Fitting an antibody to a clostridial copper chaperone

How can an antibody cover exposed hydrophobic side chains when acids and amides lie right beside them? This site on a copper chaperone from Clostridia mixes both kinds of chemistry across helices and loops. Burying nonpolar surface is generally favorable, but polar groups stripped of water need new partners.

Target sequence: MKISIKINNLNKSTDVTTIRNILTNEEGIVACEISKAKKEVQIVYDNLTISSEDIINLIEMAGYMIES

Starting antibody variable domains: VH: QVQLVQSGAEVKKPGSSVKVSCKASGYIKGGEQVSWVRQAPGQGLEYLGYIYPSVGHTNYNDKFKGRVTITADKSTSTAYMELSSLRSEDTAVYYCAREGSLKSSGKIYVWGQGTMVTVSS VL: DVVMTQSPLSLPVTLGQPASISCRSSQSLVNVLGNNLLYWFQQRPGQSPRRLIYKGSNLDSGVPDRFSGSGSGTDFTLKISRVEAEDVGVYYCMQMYQLPHTFGQGTKLEIK

Co-folded model of the target and the binder:
């Protein structure tokens, strides 16, 4: 499964590193690609292991604001 | 089932520091953030901050900025909260908490048993 | 900081009767995806808190279905359809919309 998430406050290179490490530390995340310029995270995941809601929760709990 | 086990109660003098540990045992799937919350006797809950142990990312409640330091040791599955320059109003039970997720039964939020810190002269 | 205001602060209830606890935030807790970042906790006497409800209305694992959460934006309600003796304790709402996360003052539920 693949999801694309826009993050309003994705402003610094440290934000990219933080989000990547939080996501890739979770079982079920296959790959992620983060664009600071687009404020966008593209995530490939195994939906039998982790849900899109769980992925969104991880990002939000770290203080990042998801944009539609 | 995951459990969070905290270090024992402490009695401290004003101006000193305290360091409370929080060790995760059992299986946790999803969510690694460890949060710290305190509760003064007869009072409500107050958020201190968090850490993501794998990356060392922290955030602190500005009320405690400069006095609270949150760290973690991944090799022992243990998080730490240190509060410096203790005052009598820091007397409270200190809790760690984290998100836990069981794949087939939904999500849970797990709290440690609490650590009483008493600050008295 | 987001201010969380609970009412009532004290809630005596007859066994088997419904109970309702209100939580109001100083600003909307709805994110751009429509999720209410509002959580309910129960603290029984002498125990650590336990999460009951996440994201406004979702029941945590192992929580009896007599508990339910409702509301959106700034106004939220925790309901217990039939109060049991084990429900005695203090109930807190918490917002996770904005750091620092903040709690309501708590509502003490007692059997009268």
């Amino acid at each position: 499964m693949k999801i694309s998430i826009k993050i309003n406050n994705l402003n610094k290179s440290t934000d990219v590193t933080t989000i990547r490490n939080i996501l890739t530390n979770e079982e079920g995340i296959v790959a992620c690609e983060i664009s600071k310029a687009k404020k966008e995270v593209q995530i490939v995941y195994d939906n039998l292991t982790i849900s899109s809601e769980d992925i969104i929760n991880l990002i939000e709990m770290a203080g990042y604001m998801i944009e539609s | 089932q995951v459990q969070l086990v905290q270090s024992g109660a402490e009695v401290k003098k004003p101006g000193s520091s305290v360091k409370v540990s929080c060790k995760a045992s059992g299986y946790i799937k999803g969510g690694e953030q460890v949060s710290w919350v305190r509760q003064a006797p007869g009072q409500g809950l107050e958020y201190l901050g968090y850490i993501y142990p794998s990356v060392g990312h922290t955030n602190y409640n500005d009320k405690f900025k400069g006095r609270v330091t949150i760290t973690a040791d991944k090799s022992t599955s243990t998080a730490y909260m240190e509060l410096s320059s203790l005052r009598s109003e820091d007397t409270a039970v200190y809790y760690c908490a984290r998100e836990g997720s069981l794949k087939s039964s939904g999500k849970i939020y797990v709290w440690g048993q609490g650590t009483m810190v008493t600050v008295s002269s | 900081d987001v201010v969380m205001t609970q009412s009532p602060l004290s809630l005596p209830v007859t066994l088997g009767q419904p109970a309702s606890i209100s939580c109001r935030s100083s600003q909307s807790l709805v994110n751009v995806l429509g999720n209410n970042l509002l959580y309910w906790f129960q603290q029984r006497p002498g125990q650590s808190p336990r999460r009951l409800i996440y994201k406004g209305s979702n029941l945590d694992s192992g929580v009896p279905d007599r508990f339910s959460g409702s509301g959106s934006g700034t106004d939220f309600t925790l309901k217990i359809s039939r109060v049991e003796a084990e429900d005695v304790g203090v109930y807190y709402c918490m917002q996770m919309y904005q750091l620092p996360h903040t709690f309501g003052q708590g509502t003490k539920l007692e059997i009268k």

Residues are numbered sequentially along each chain, not by an antibody convention. Every structure and outcome here is a computed prediction, not a laboratory measurement. Each mutant is made from, and compared with, the best design so far, called the working design.

Light-chain Asn31 hydrogen-bonds to target Glu60. What does N31H do?

Result: The mutant ranks worse, so Asn31 stays. No reliable binding arrangement emerges, but the bulkier histidine may be unable to reproduce the small amide's bond.

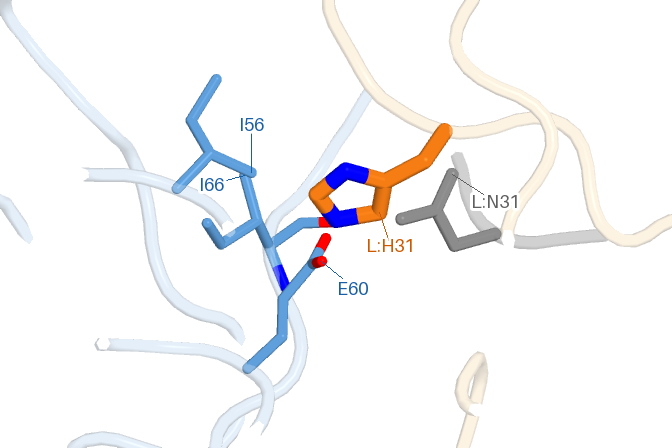
Light-chain N31H, with the old side chain gray, the new one orange, and target Ile56, Glu60 and Ile66 blue. Throughout, dashed lines are the polar contacts of just the one model drawn; a bond that most other predictions lack is treated as absent in the text.

Light-chain Asn35 has no consistent target contact. How does N35K fare?

Result: It ranks about the same and is dropped. The lysine finds no steady partner either, and heavy-chain Glu99 loses its hydrogen bond to target Asn57.

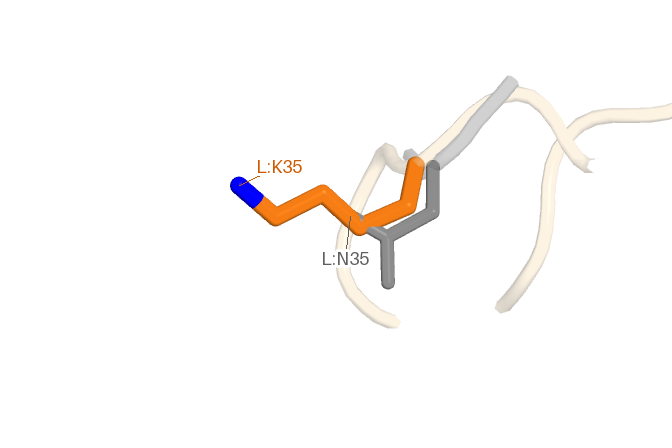
Light-chain N35K, with no target residue near enough to draw.

Heavy-chain Ser101 makes no lasting contact, while light-chain Leu37 rests against target Glu60. What happens with heavy-chain S101V and light-chain L37Y together?

Result: The pair ranks far better, and both enter the working design. Val101 lies against target Asn57, Leu58 and Met61, its backbone hydrogen-bonding to Asn57. Tyr37 keeps the Glu60 contact and adds a hydrogen bond to it. The antibody shifts, bringing heavy-chain Leu102 onto target Asp54 while some earlier contacts disappear. Covering more hydrophobic surface plausibly helps, though this mutant cannot separate the two mutations.

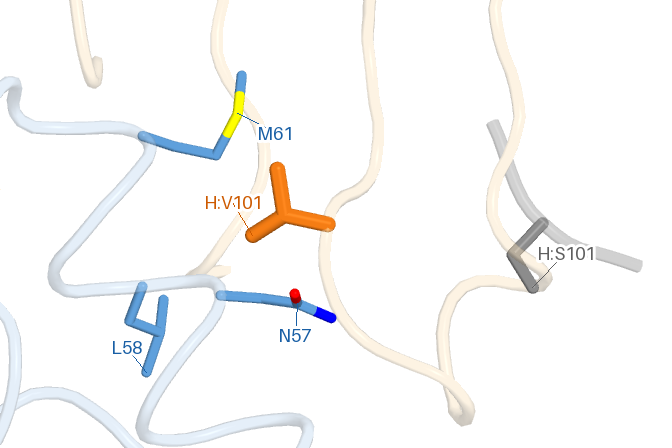
Heavy-chain S101V beside target Asn57, Leu58 and Met61, with the old binder laid onto the new pose.

Heavy-chain Ser54 hydrogen-bonds to target Asn25. What comes of S54T?

Result: The ranking hardly moves, and serine stays. Threonine makes the same bond, as suits another small hydroxyl side chain, while heavy-chain His57 loses touch with target Ile22.

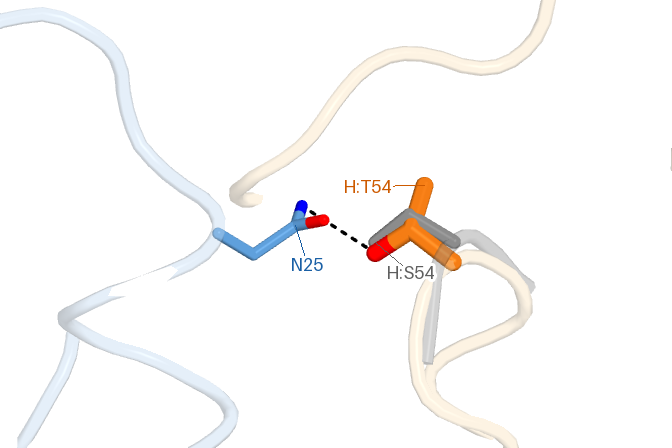
Heavy-chain S54T beside target Asn25.

Heavy-chain Glu99 now only grazes target Met61. How does E99Y compare?

Result: It scores above the working design and is kept. Tyr99 settles against Met61, probably because an aromatic ring suits methionine's nonpolar side chain better than a carboxylate does.

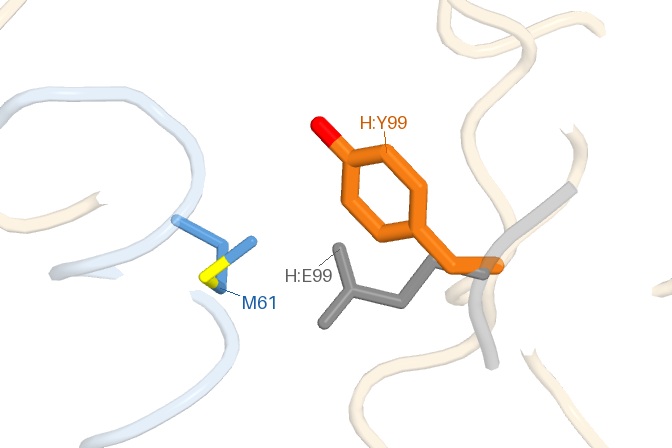
Heavy-chain E99Y beside target Met61.

Light-chain Gln98 brushes target Met65. What does Q98K change?

Result: The mutant ranks about level and is set aside. Lysine makes fuller contact with Met65, evidently to little effect.

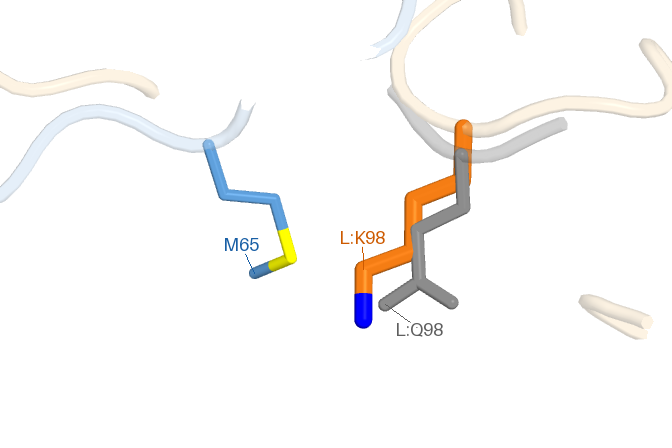
Light-chain Q98K beside target Met65.

Heavy-chain Tyr52 sits on target Ile22 and Ala62, and heavy-chain Leu102 on target Asp54 and Leu58. What follows from Y52V with L102N?

Result: This mutant ranks far worse, and neither mutation is kept. Its placement is too uncertain to read contacts from. Shrinking one side chain and making the other polar may remove hydrophobic packing, but either could be responsible.

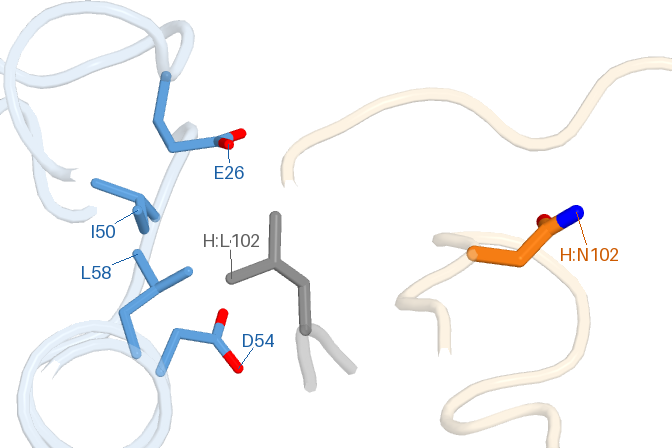
Heavy-chain L102N laid onto the earlier pose, near target Glu26, Ile50, Asp54 and Leu58.

What if that same heavy-chain Leu102, against target Asp54 and Leu58, changes alone through L102W?

Result: It scores far below the working design, so leucine stays. Tryptophan contacts target Glu26 instead. Hydrogen bonds from heavy-chain Ser54 to target Asn25 and from the heavy-chain Lys103 backbone to target Asp54 vanish, as does light-chain Tyr37's contact with target Met61. The ring seems too large for this spot.

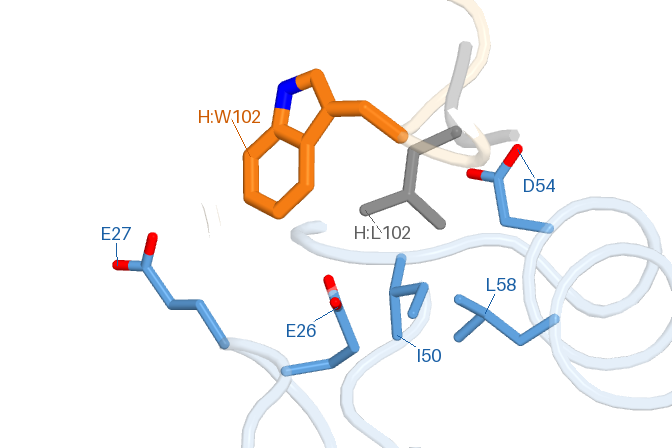
Heavy-chain L102W among target Glu26, Glu27, Ile50, Asp54 and Leu58.

Heavy-chain Tyr52 touches target Ile22 and Ala62, while heavy-chain Val101 covers target Asn57, Leu58 and Met61. Where does Y52M with V101W land?

Result: It roughly ties and is not adopted. Both replacements keep those packing partners. The backbone bond from position 101 to Asn57 goes, while heavy-chain Tyr50 gains a hydrogen bond to the Met61 backbone. Both positions may accept other hydrophobic shapes, unless opposing effects cancel.

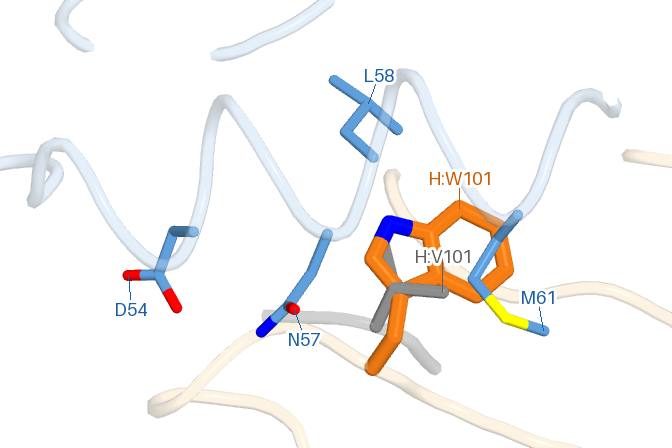
Heavy-chain V101W near target Asp54, Asn57, Leu58 and Met61.

With heavy-chain Tyr52 on target Ile22 and Ala62, and heavy-chain His57 on target Thr18, how does Y52L with H57Y fare?

Result: The pair ranks lower and is discarded. Tyr57 still meets Thr18, and Leu52 keeps Ile22 but trades Ala62 for target Met61. That methionine loses its contacts with light-chain Tyr37 and Met96, and its backbone hydrogen bond with heavy-chain Gln33 gives way to packing. This disturbance may explain the drop, though neither mutation is isolated.

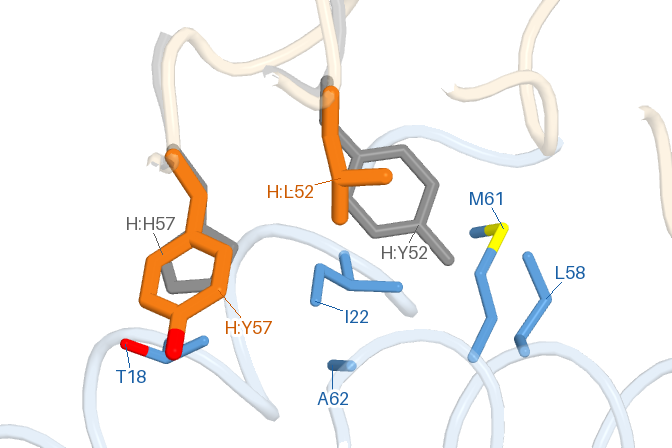
Heavy-chain Y52L and H57Y near target Thr18, Ile22, Leu58, Met61 and Ala62.

Heavy-chain Tyr99 leans on target Met61, and heavy-chain Leu102 on target Asp54 and Leu58. What do Y99P and L102V do together?

Result: They rank far lower, with no dependable pose, and are left behind. Proline might distort the loop and valine might fall short of leucine's partners, but their separate effects are unknown.

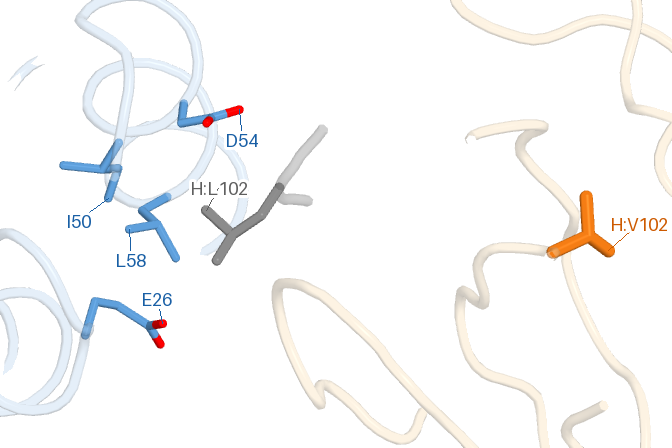
Heavy-chain L102V laid onto the earlier pose, near target Glu26, Ile50, Asp54 and Leu58.

Heavy-chain Lys107, salt-bridged to target Asp54 at the start, now has no steady partner. What about K107Y?

Result: It ranks higher and becomes the working design. Tyr107 only skims target Glu53, Asp54 and Asn57, so the contacts do not clearly explain the gain.

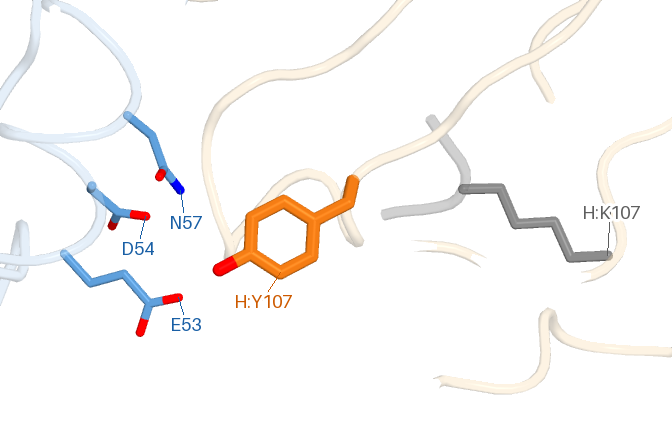
Heavy-chain K107Y near target Glu53, Asp54 and Asn57, with the old binder laid onto the new pose.

Heavy-chain Ser54 still hydrogen-bonds to target Asn25. How does S54L compare?

Result: The rank is essentially unchanged, and serine remains. Leucine rests against Asn25 without that bond, while heavy-chain Tyr52 gains a hydrogen bond to target Glu26 and contact with target Leu58. Since serine, threonine and leucine fare alike, the hydroxyl appears dispensable.

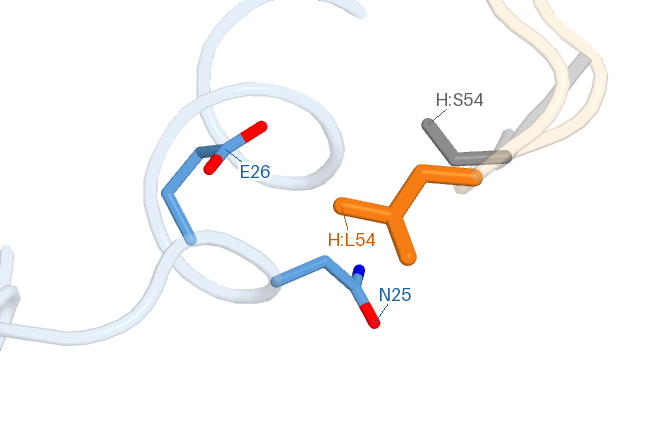
Heavy-chain S54L beside target Asn25 and Glu26.

Light-chain Leu99 lies against target Gly63. What is the effect of L99P?

Result: The two designs rank about equally, so leucine stays. Proline covers the same glycine, suggesting that either nonpolar shape serves.

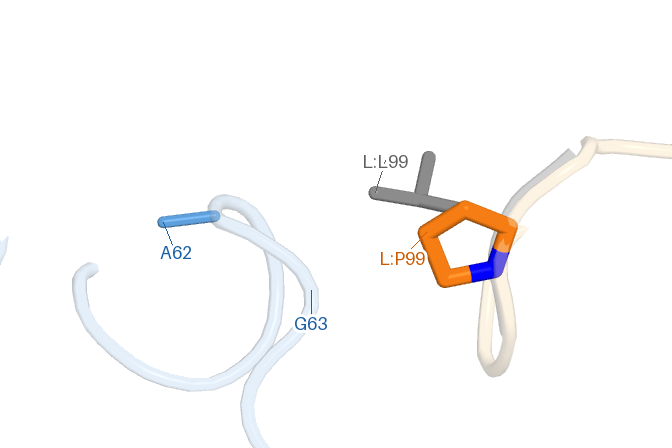
Light-chain L99P beside target Ala62 and Gly63.

Light-chain Tyr37 hydrogen-bonds to target Asn57 and Glu60 and presses against Glu60 and Met61. What happens when Y37L restores the starting residue?

Result: The ranking holds about steady, and tyrosine is retained. Leucine scarcely reaches Glu60 and Met61, and target Glu53 swaps its hydrogen-bond partner from light-chain Asn35 to heavy-chain Tyr107. This suggests that heavy-chain S101V supplies most of the earlier paired gain, although the surrounding design has since changed.

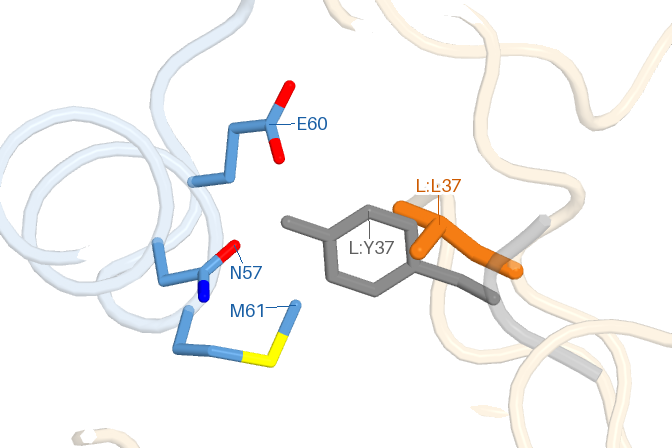
Light-chain Y37L near target Asn57, Glu60 and Met61.

Heavy-chain Gln33 hydrogen-bonds to the backbone of target Met61. Where does Q33F land?

Result: It ranks better and is carried forward. Phe33 spreads across target Leu58, Met61 and Ala62. Heavy-chain Tyr52 gains hydrogen bonds to target Asn25 and the Ile22 backbone, while heavy-chain Val101 and Leu102 lose contact with target Asn57 and Leu58, respectively. Covering this nonpolar patch seems worth more than glutamine's bond.

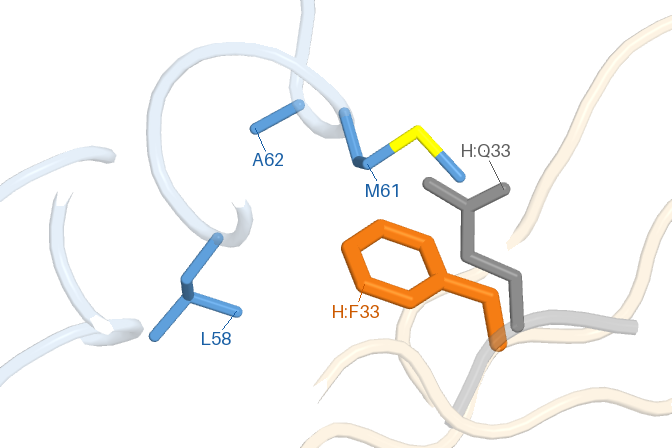
Heavy-chain Q33F beside target Leu58, Met61 and Ala62.

Light-chain Leu99 still touches target Gly63. What does L99P do in this background?

Result: Again it ranks about the same and is not kept. Proline preserves the Gly63 contact. Heavy-chain His57 picks up target Ala62 as heavy-chain Tyr52 loses its bond to the target Ile22 backbone, perhaps an even exchange.

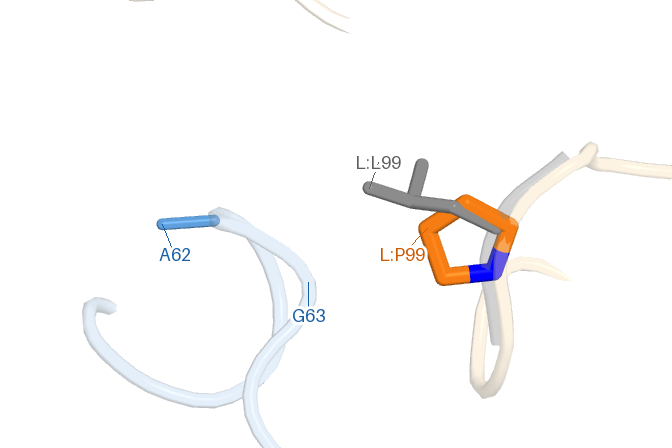
Light-chain L99P near target Ala62 and Gly63.

The best design overall carries heavy-chain Q33F, E99Y, S101V and K107Y with light-chain L37Y. It ranks far better than the start, and its interface is predicted with confidence.

Final sequence: VH: QVQLVQSGAEVKKPGSSVKVSCKASGYIKGGEFVSWVRQAPGQGLEYLGYIYPSVGHTNYNDKFKGRVTITADKSTSTAYMELSSLRSEDTAVYYCARYGVLKSSGYIYVWGQGTMVTVSS VL: DVVMTQSPLSLPVTLGQPASISCRSSQSLVNVLGNNYLYWFQQRPGQSPRRLIYKGSNLDSGVPDRFSGSGSGTDFTLKISRVEAEDVGVYYCMQMYQLPHTFGQGTKLEIK

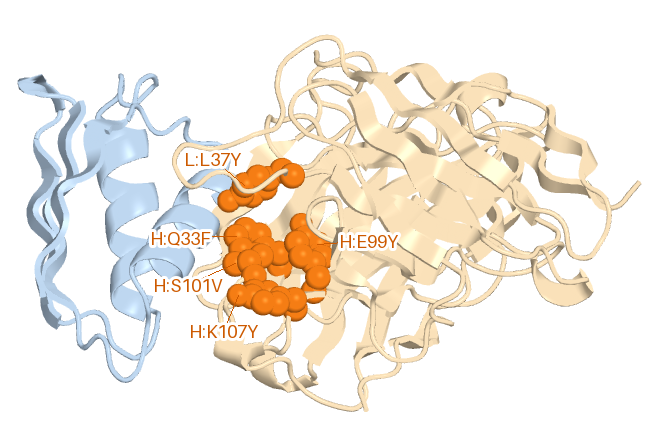
The final complex, with the target pale blue, the antibody pale orange and side chains that differ from the start as orange spheres.

What, then, does this target want from a binder? The predictions favor hydrophobic cover over target Leu58, Met61 and Ala62, supplied by phenylalanine at heavy-chain 33 and a nonpolar residue such as valine at heavy-chain 101. They also prefer tyrosine to the original charged residues at heavy-chain 99 and 107, although neither tyrosine is a firm contact in the final complex.

Around that patch, they favor leucine at heavy-chain 102 beside target Asp54, and asparagine at light-chain 31 to hydrogen-bond with target Glu60. Heavy-chain 52 appears to suit a long or aromatic side chain against target Ile22, though it changes only in pairs. Heavy-chain 54 and light-chain 35, 37, 98 and 99 tolerate the replacements tried.

The predictions argue against histidine at light-chain 31, tryptophan at heavy-chain 102, and the heavy-chain pairs Y52V with L102N, Y52L with H57Y, and Y99P with L102V. Heavy-chain Leu102 deserves the most care, since every mutant that replaces it ranks far lower.